# A nanobody against a YbaB/EbfC family protein

The target is a YbaB/EbfC DNA-binding family protein from Pilimelia.

Target sequence: MRSSGGRDADRALAARVDGTYARFQRIREGAEALRRELSSLRVSVSSPDACVRATVDARGRLVDLHLDGSRCVGIDPAILARLITATVGEAAAQATAQVRSHVAAQLPESPAAPDLLADGDASGLLGRYAPGGPHSAGGRP

Starting nanobody, numbered sequentially along the chain: QVQLQESGGGLVQAGGSLRLSCAASGSIGSIKRWTWYRQAPGKQREWVATMWSTGTTVYASSVEGRFTLSRDNAKNTVYLQMNSLKPEDTAVYYCNLETNRGDYWGQGTQVTVSS

Structure prediction before any mutation:
Amino acid sequence: MRSSGGRDADRALAARVDGTYARFQRIREGAEALRRELSSLRVSVSSPDACVRATVDARGRLVDLHLDGSRCVGIDPAILARLITATVGEAAAQATAQVRSHVAAQLPESPAAPDLLADGDASGLLGRYAPGGPHSAGGRP
Amino acid sequence: QVQLQESGGGLVQAGGSLRLSCAASGSIGSIKRWTWYRQAPGKQREWVATMWSTGTTVYASSVEGRFTLSRDNAKNTVYLQMNSLKPEDTAVYYCNLETNRGDYWGQGTQVTVSS
């Protein structure tokens, strides 16, 4: 019942190839699931008094803005603009936090999976909307 | 349960300063924003200023340039520094805190500005 040394080496190589392929497939499937989760991510935030409600996607892009006409009456337009800007900024910050949480939960095995989001889902949010970045919301010049 | 304790109100002459504090205690959760409102006798409650979790602040036009929000996240406390006070600033000041667990109000602190 003994295999030749060549047959043992061939079986060991095949098992190693199968294991590498299976690991690659799990990483790819995790990255694809993460991309789908992030594609559908929406974060909504309201201002005080619910005058402004802003909704952003995983990149922090504004996808909906609602102004309640009755609640916004009498607000100076310059102040309303600052309320909108602040509300959008908060929504983007919460979206960034949720993206980080999803990435951490989905990728316990490989640090390379964040790079699979290079089309801007996670990297764009971290680079564009991080505090101090050129596109962060709020009172920056 | 979350409880808010306002403090720092009192009587001050016009041109003076006061610093209000609002400390949150209990099962606070994630703070989303702090808001100050005020209500003068016979008037509707007026929004004064808000600080979001990002640290961004917005002020009503009546107080912009004179009032400043700050916070101490370790103490779950927000502060309203009120400078160049006017008799028109006389009101009961209310702290409002929104969290992931709910929306909470303090009982108010009186500010009286005499001239």

All structures here are computed, and every outcome is a prediction drawn from them, not a measurement.

## CDR2 and the target helix

The first mutant swaps the binder's Trp52 to Ile, Ser53 to Tyr and Val58 to Asp. Trp52 spans the target's loop residues Ser47 and Pro48 and its helix residues Leu83, Ala86 and Glu90. Ser53 hydrogen-bonds to Glu90, and Val58 rests on Arg82 and Leu83. By the model, this mutant is far less likely to bind than the start. No reliable pose emerges; lost ring packing or a charge beside Leu83 could be responsible.

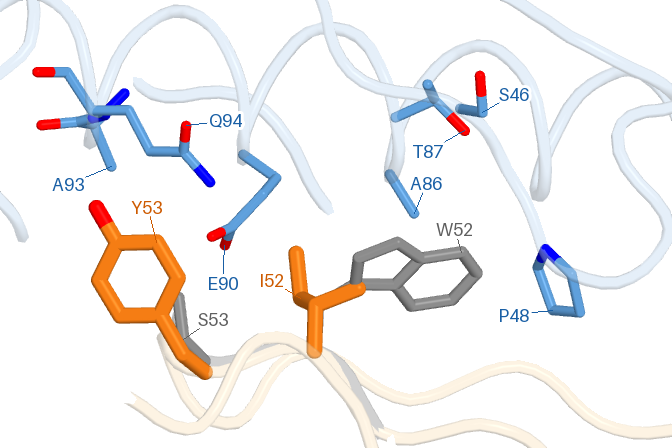
Trp52 to Ile and Ser53 to Tyr, overlaid on the starting pose near target Pro48 and Glu90, with old side chains gray, new ones orange and target residues blue. Here and below, any dashes link polar atoms that lie close in one sampled model; the text counts only contacts that most of the models share.

Next, the binder's Trp52 goes to Tyr and Arg33 to Lys. Arg33, in CDR1, hydrogen-bonds to the backbone of target Ser46 and Ser47 and lies against Pro48. The model finds binding more likely, making this the current lead. Lys33 keeps the Ser46 bond and Pro48 contact, while Tyr52 sits on Ala86, Thr87 and Glu90 and hydrogen-bonds to Thr87. The pair may share the space between loop and helix more comfortably.

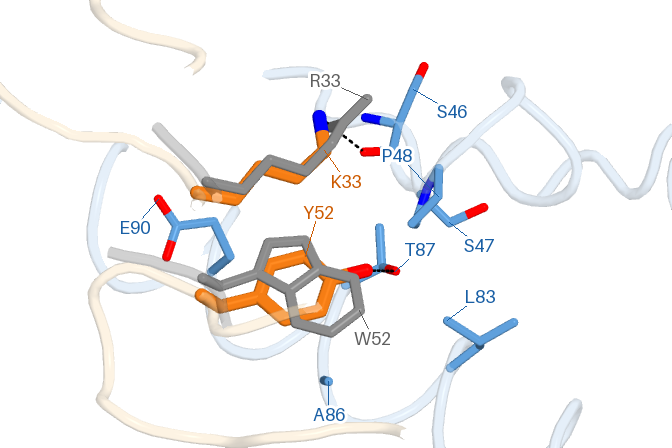
Trp52 to Tyr and Arg33 to Lys, with target Ser46, Pro48 and Thr87.

Three CDR2 swaps follow: Thr50 to Glu, Tyr52 to Ile and Ser53 to Gly. Thr50 touches target Pro48, Tyr52 covers the helix, and Ser53 bonds to Glu90 through backbone and side chain. Predicted binding becomes far less likely, with no dependable pose. Losing the ring and hydroxyls may hurt, as may a carboxylate near the target's Asp49.

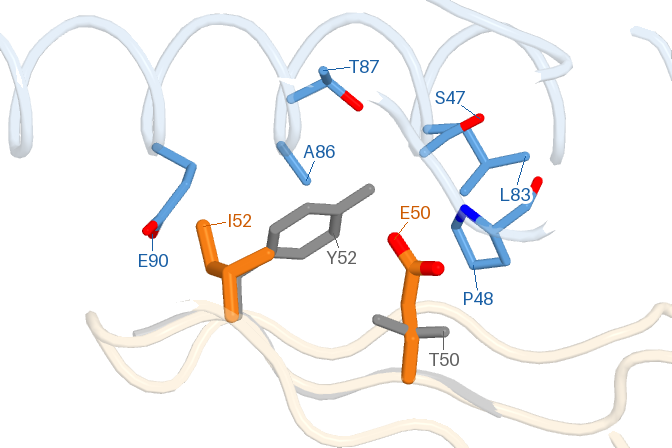
Tyr52 to Ile and Thr50 to Glu, overlaid on the lead's pose near target Pro48 and Thr87.

## CDR1 and the target loop

The binder's Lys33, which holds target Ser46 and Pro48, now reverts to Arg alone. The result is far less likely to bind, by the model. Arg33 only grazes Ser46, and the binder's framework Tyr37 loses target Asp49. Since the charge is unchanged, shape probably matters, at least alongside Tyr52.

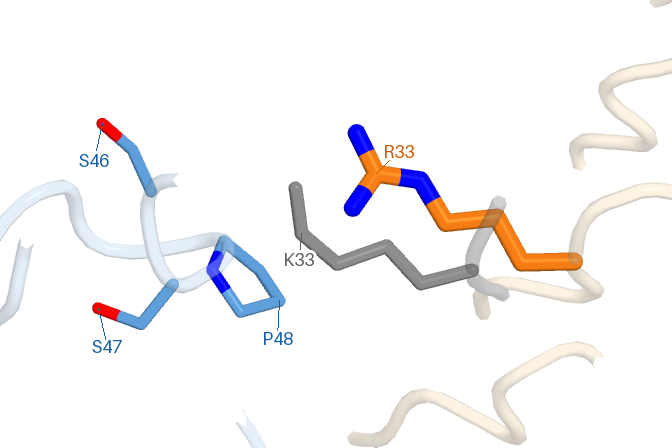
Lys33 to Arg beside target Ser46, Ser47 and Pro48.

Another mutant changes the binder's Lys33 to Asn, Thr35 to Gln and Thr54 to Tyr. Thr35, like Lys33, contacts target Pro48, while Thr54 skims Gly89, Glu90 and Ala93. The model rates it much less likely to bind. Tyr54 gains helix contacts from Glu90 to Ala97, but Asn33 lacks the Ser46 bond and Tyr37 releases Asp49. Extra helix coverage apparently cannot replace the hold on the loop.

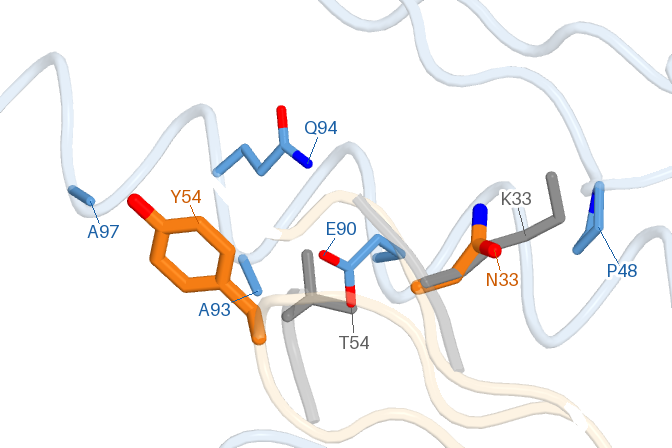
Thr54 to Tyr and Lys33 to Asn, with the old binder overlaid on the new pose near target Pro48, Glu90 and Ala97.

## The helix from Ile79 to Gln94

The binder's Lys32, lying against target Gln94, goes to Arg, and Ser53, the partner of Glu90, goes to Phe. Binding is predicted to be far less likely, and the model cannot place the nanobody convincingly. Phenylalanine adds bulk and has no hydroxyl for Glu90, though this pair cannot separate the causes.

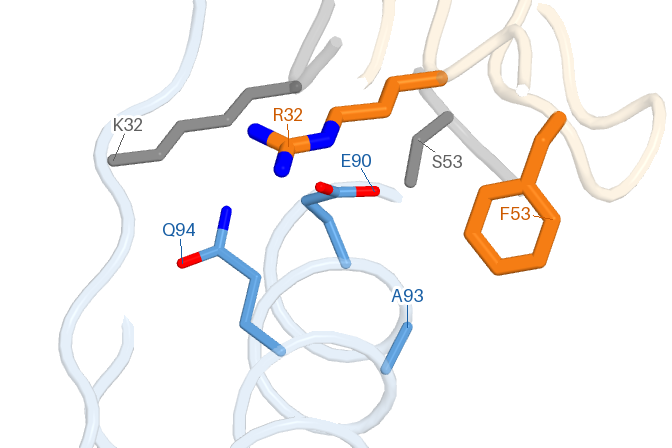
Ser53 to Phe and Lys32 to Arg near target Glu90, Ala93 and Gln94.

Now the binder's Thr50 becomes Ser, and Tyr52 and Tyr59 both become Arg. Thr50 meets target Pro48, Tyr52 lies across Ala86, Thr87 and Glu90, and Tyr59 brushes Ile79. By the model, this mutant is far less likely to bind. Its pose is uncertain; a flexible, charged chain may be a poor substitute for the ring at 52.

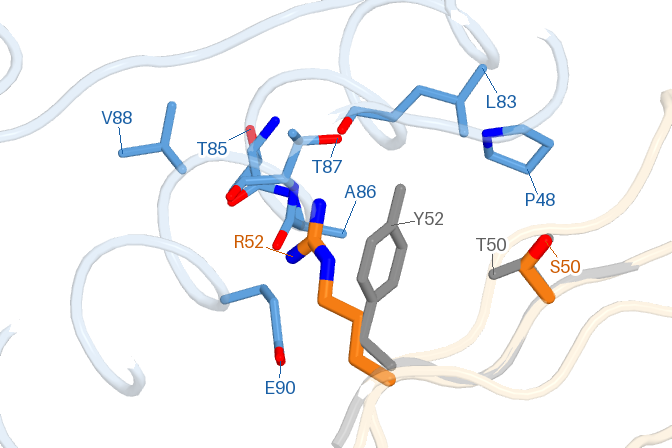
Tyr52 to Arg and Thr50 to Ser, overlaid on the lead's pose near target Pro48, Ala86 and Glu90.

The following mutant pairs Lys33 to Asn with Val58 to Ile. These binder residues contact the target's Ser46 and Pro48, and its Arg82 and Leu83, respectively. The modelled likelihood of binding drops sharply. Ile58 touches Pro48 and Leu83 but leaves Arg82, and Asn33 makes no lasting contact. Asparagine may be too short for the loop backbone.

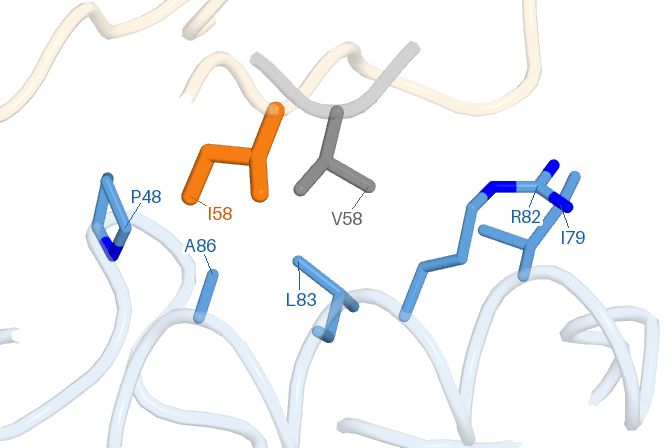
Val58 to Ile among target Pro48, Arg82 and Leu83.

The binder's Thr56, on target Ala86, is swapped to Trp, and Val58, on Arg82 and Leu83, to Tyr. This design is much less likely to bind in the model, which finds no trustworthy pose. Large rings may hold CDR2 away from the helix.

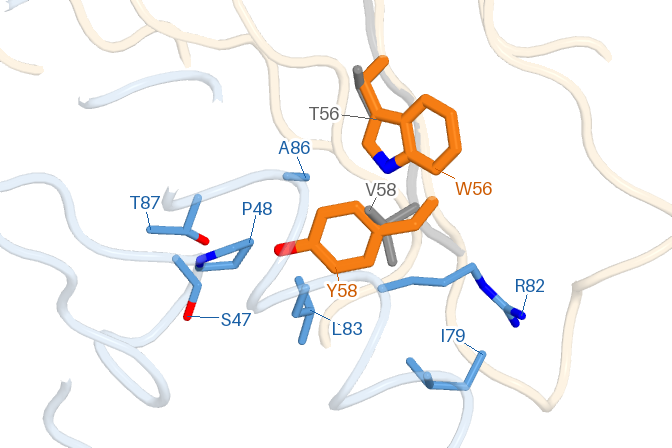
Thr56 to Trp and Val58 to Tyr, overlaid on the lead's pose near target Arg82, Leu83 and Ala86.

Milder swaps take the binder's Tyr52 to Trp, Thr54 to Ser and Tyr59 to Phe. Tyr52 bonds to target Thr87; the other two scarcely touch the helix. The model makes binding less likely. Trp52 keeps the helix packing and reaches target Val45, and Ser54 bonds to Glu90. However, the Thr87 bond disappears, as do Lys33's bond to Ser46 and Ser53's backbone bond to Glu90, perhaps because the larger ring shifts its neighbors.

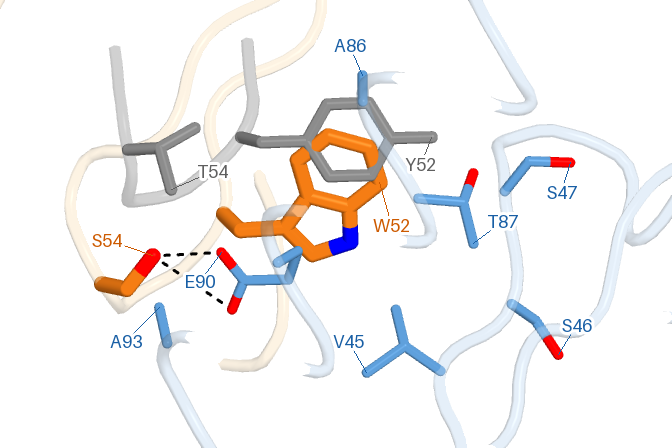
Tyr52 to Trp and Thr54 to Ser near target Val45, Thr87 and Glu90.

The binder's Lys32, against target Gln94, next changes to Arg by itself. This mutant is more likely to bind, by the model, and becomes the current lead. Arg32 still touches Gln94, so local contacts do not explain the gain, although the binder's framework Arg45 forms a salt bridge with target Asp49. The result points to Phe53 as the problem in the earlier pair.

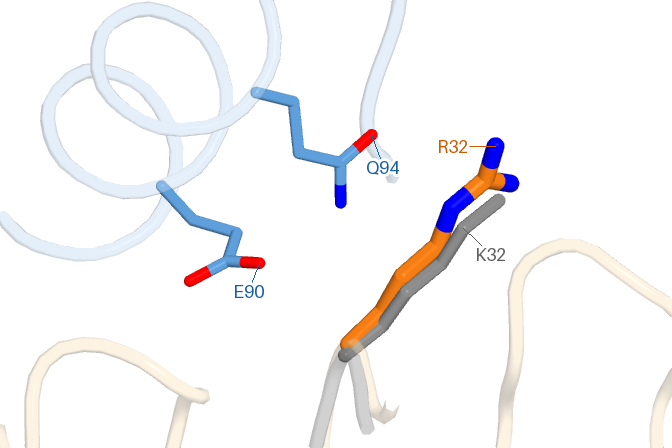
Lys32 to Arg beside target Glu90 and Gln94.

## Between loop and helix

On this lead, the binder's Lys33 goes to Arg and Thr35 to Ser. Both contact target Pro48, and Lys33 also touches Ser47 and bonds to Ser46. The model judges binding far less likely. Arg33 retains only the Ser46 bond, Ser35 hardly reaches Pro48, and the Asp49 salt bridge and Thr87 bond vanish, suggesting a shifted fit.

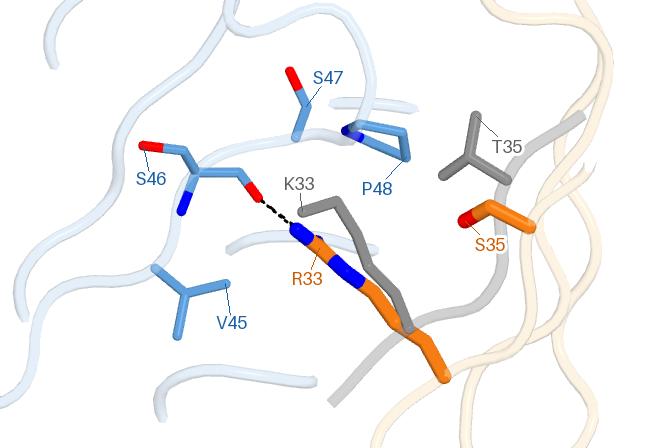
Lys33 to Arg and Thr35 to Ser near target Ser46 and Pro48.

The binder's Lys33, on the same target loop, then goes to Arg with Thr35 left intact. This mutant too is far less likely to bind, by the model. Arg33 holds Ser46 and Pro48, yet the same salt bridge and Thr87 bond are lost. Arginine alone does the damage, possibly by disturbing Tyr52.

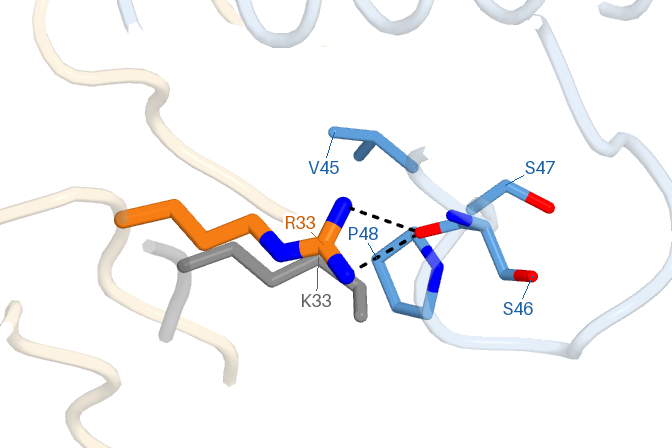
Lys33 to Arg along target residues Val45 to Pro48.

Next, the binder's Tyr52, bonded to target Thr87, becomes Leu, and Ser53, bonded to Glu90, becomes Val. Binding is much less likely in the prediction, and no clear pose results. Hydrophobicity alone seems unable to replace a flat ring and a polar partner for Glu90.

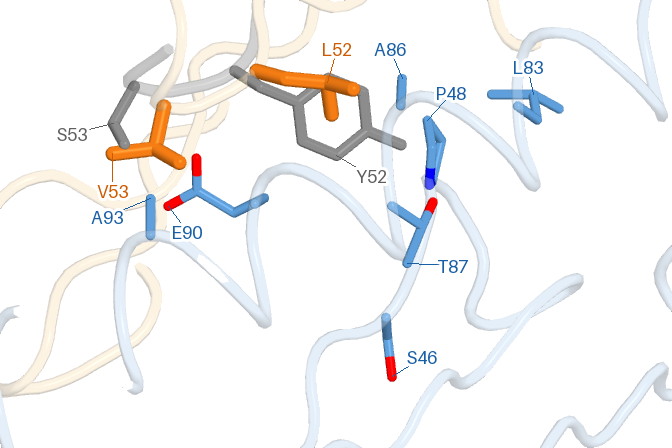
Tyr52 to Leu and Ser53 to Val, overlaid on the lead's pose near target Thr87 and Glu90.

Another combination swaps the binder's Lys33 to Tyr, Thr50 to Val and Tyr52 to Phe. Lys33 and Thr50 contact the target loop, and Tyr52 the helix. By the model it is more likely to bind, and it takes over as the current lead. Tyr33 lies along Ser46, Ser47 and Pro48, bonding to both serines' backbones. Val50 stays on Pro48, Phe52 adds Leu83 while giving up the Thr87 bond, and the binder's Ser30 bonds to target Gln94. The Asp49 salt bridge goes, but better packing plausibly compensates; no single swap can be credited.

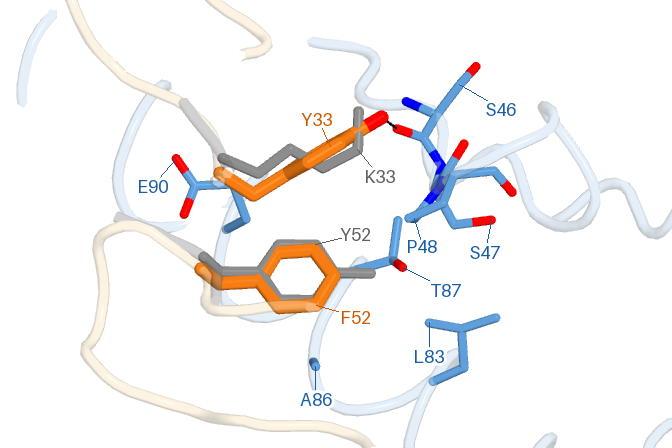
Tyr52 to Phe and Lys33 to Tyr, with target Ser46, Ser47, Pro48 and Leu83.

The binder's Arg32, now against target Val45 and Glu90, goes to Tyr, while Phe52, spanning Leu83 to Glu90, goes to Ile. The model finds this mutant far less likely to bind. Tyr32 touches Gln94 instead, Ile52 loses Leu83 and Thr87, and hydrogen bonds to Ser47, Asp49 and Gln94 disappear. The smaller side chain at 52 may underfill the site, though either swap could contribute.

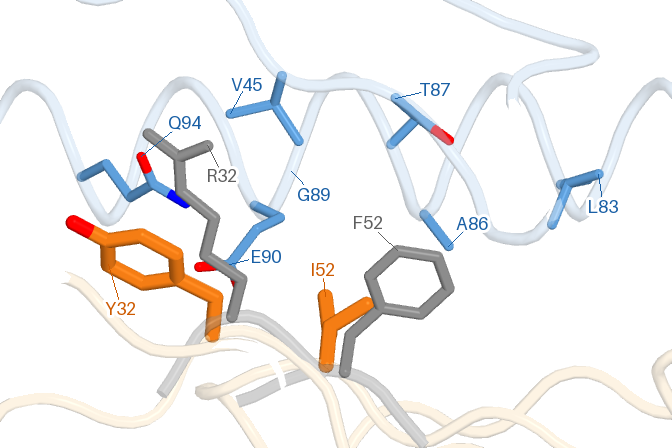
Phe52 to Ile and Arg32 to Tyr near target Val45, Leu83 and Glu90.

## What the target asks of a binder

The best design carries Arg32, Tyr33, Val50 and Phe52. By the model, it is far more likely to bind than the start, and its interface is confidently predicted.

Final sequence: QVQLQESGGGLVQAGGSLRLSCAASGSIGSIRYWTWYRQAPGKQREWVAVMFSTGTTVYASSVEGRFTLSRDNAKNTVYLQMNSLKPEDTAVYYCNLETNRGDYWGQGTQVTVSS

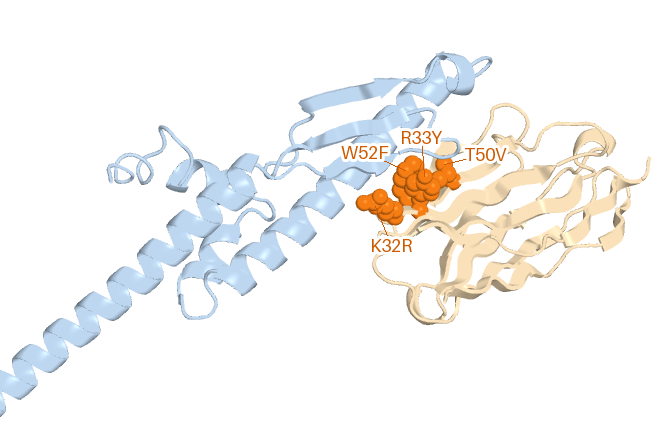
The final complex, with the target pale blue, the binder pale orange and side chains that differ from the start as orange spheres.

The predictions favor holding the target's loop and helix together. At the loop, they favor a binder residue 33 that both packs and bonds to the backbone, with Tyr in the best design. Thr35, Trp47 and Val50 surround target Pro48, and Tyr37 bonds to Asp49.

At the helix, they favor an aromatic ring at binder position 52, a small hydrogen-bonding Ser53 for target Glu90, and Arg over Lys at 32. Compact Thr56 and Val58 cover target Ala86, Arg82 and Leu83, while the binder's Glu64 forms a salt bridge with Arg82.

They disfavor Arg33 alongside Tyr52. Mutants with Asn33, a nonaromatic residue at 52, a replacement for Ser53, bulky rings at 56 and 58, or acids at 50 or 58 also fare poorly, although those swaps appear only in combinations.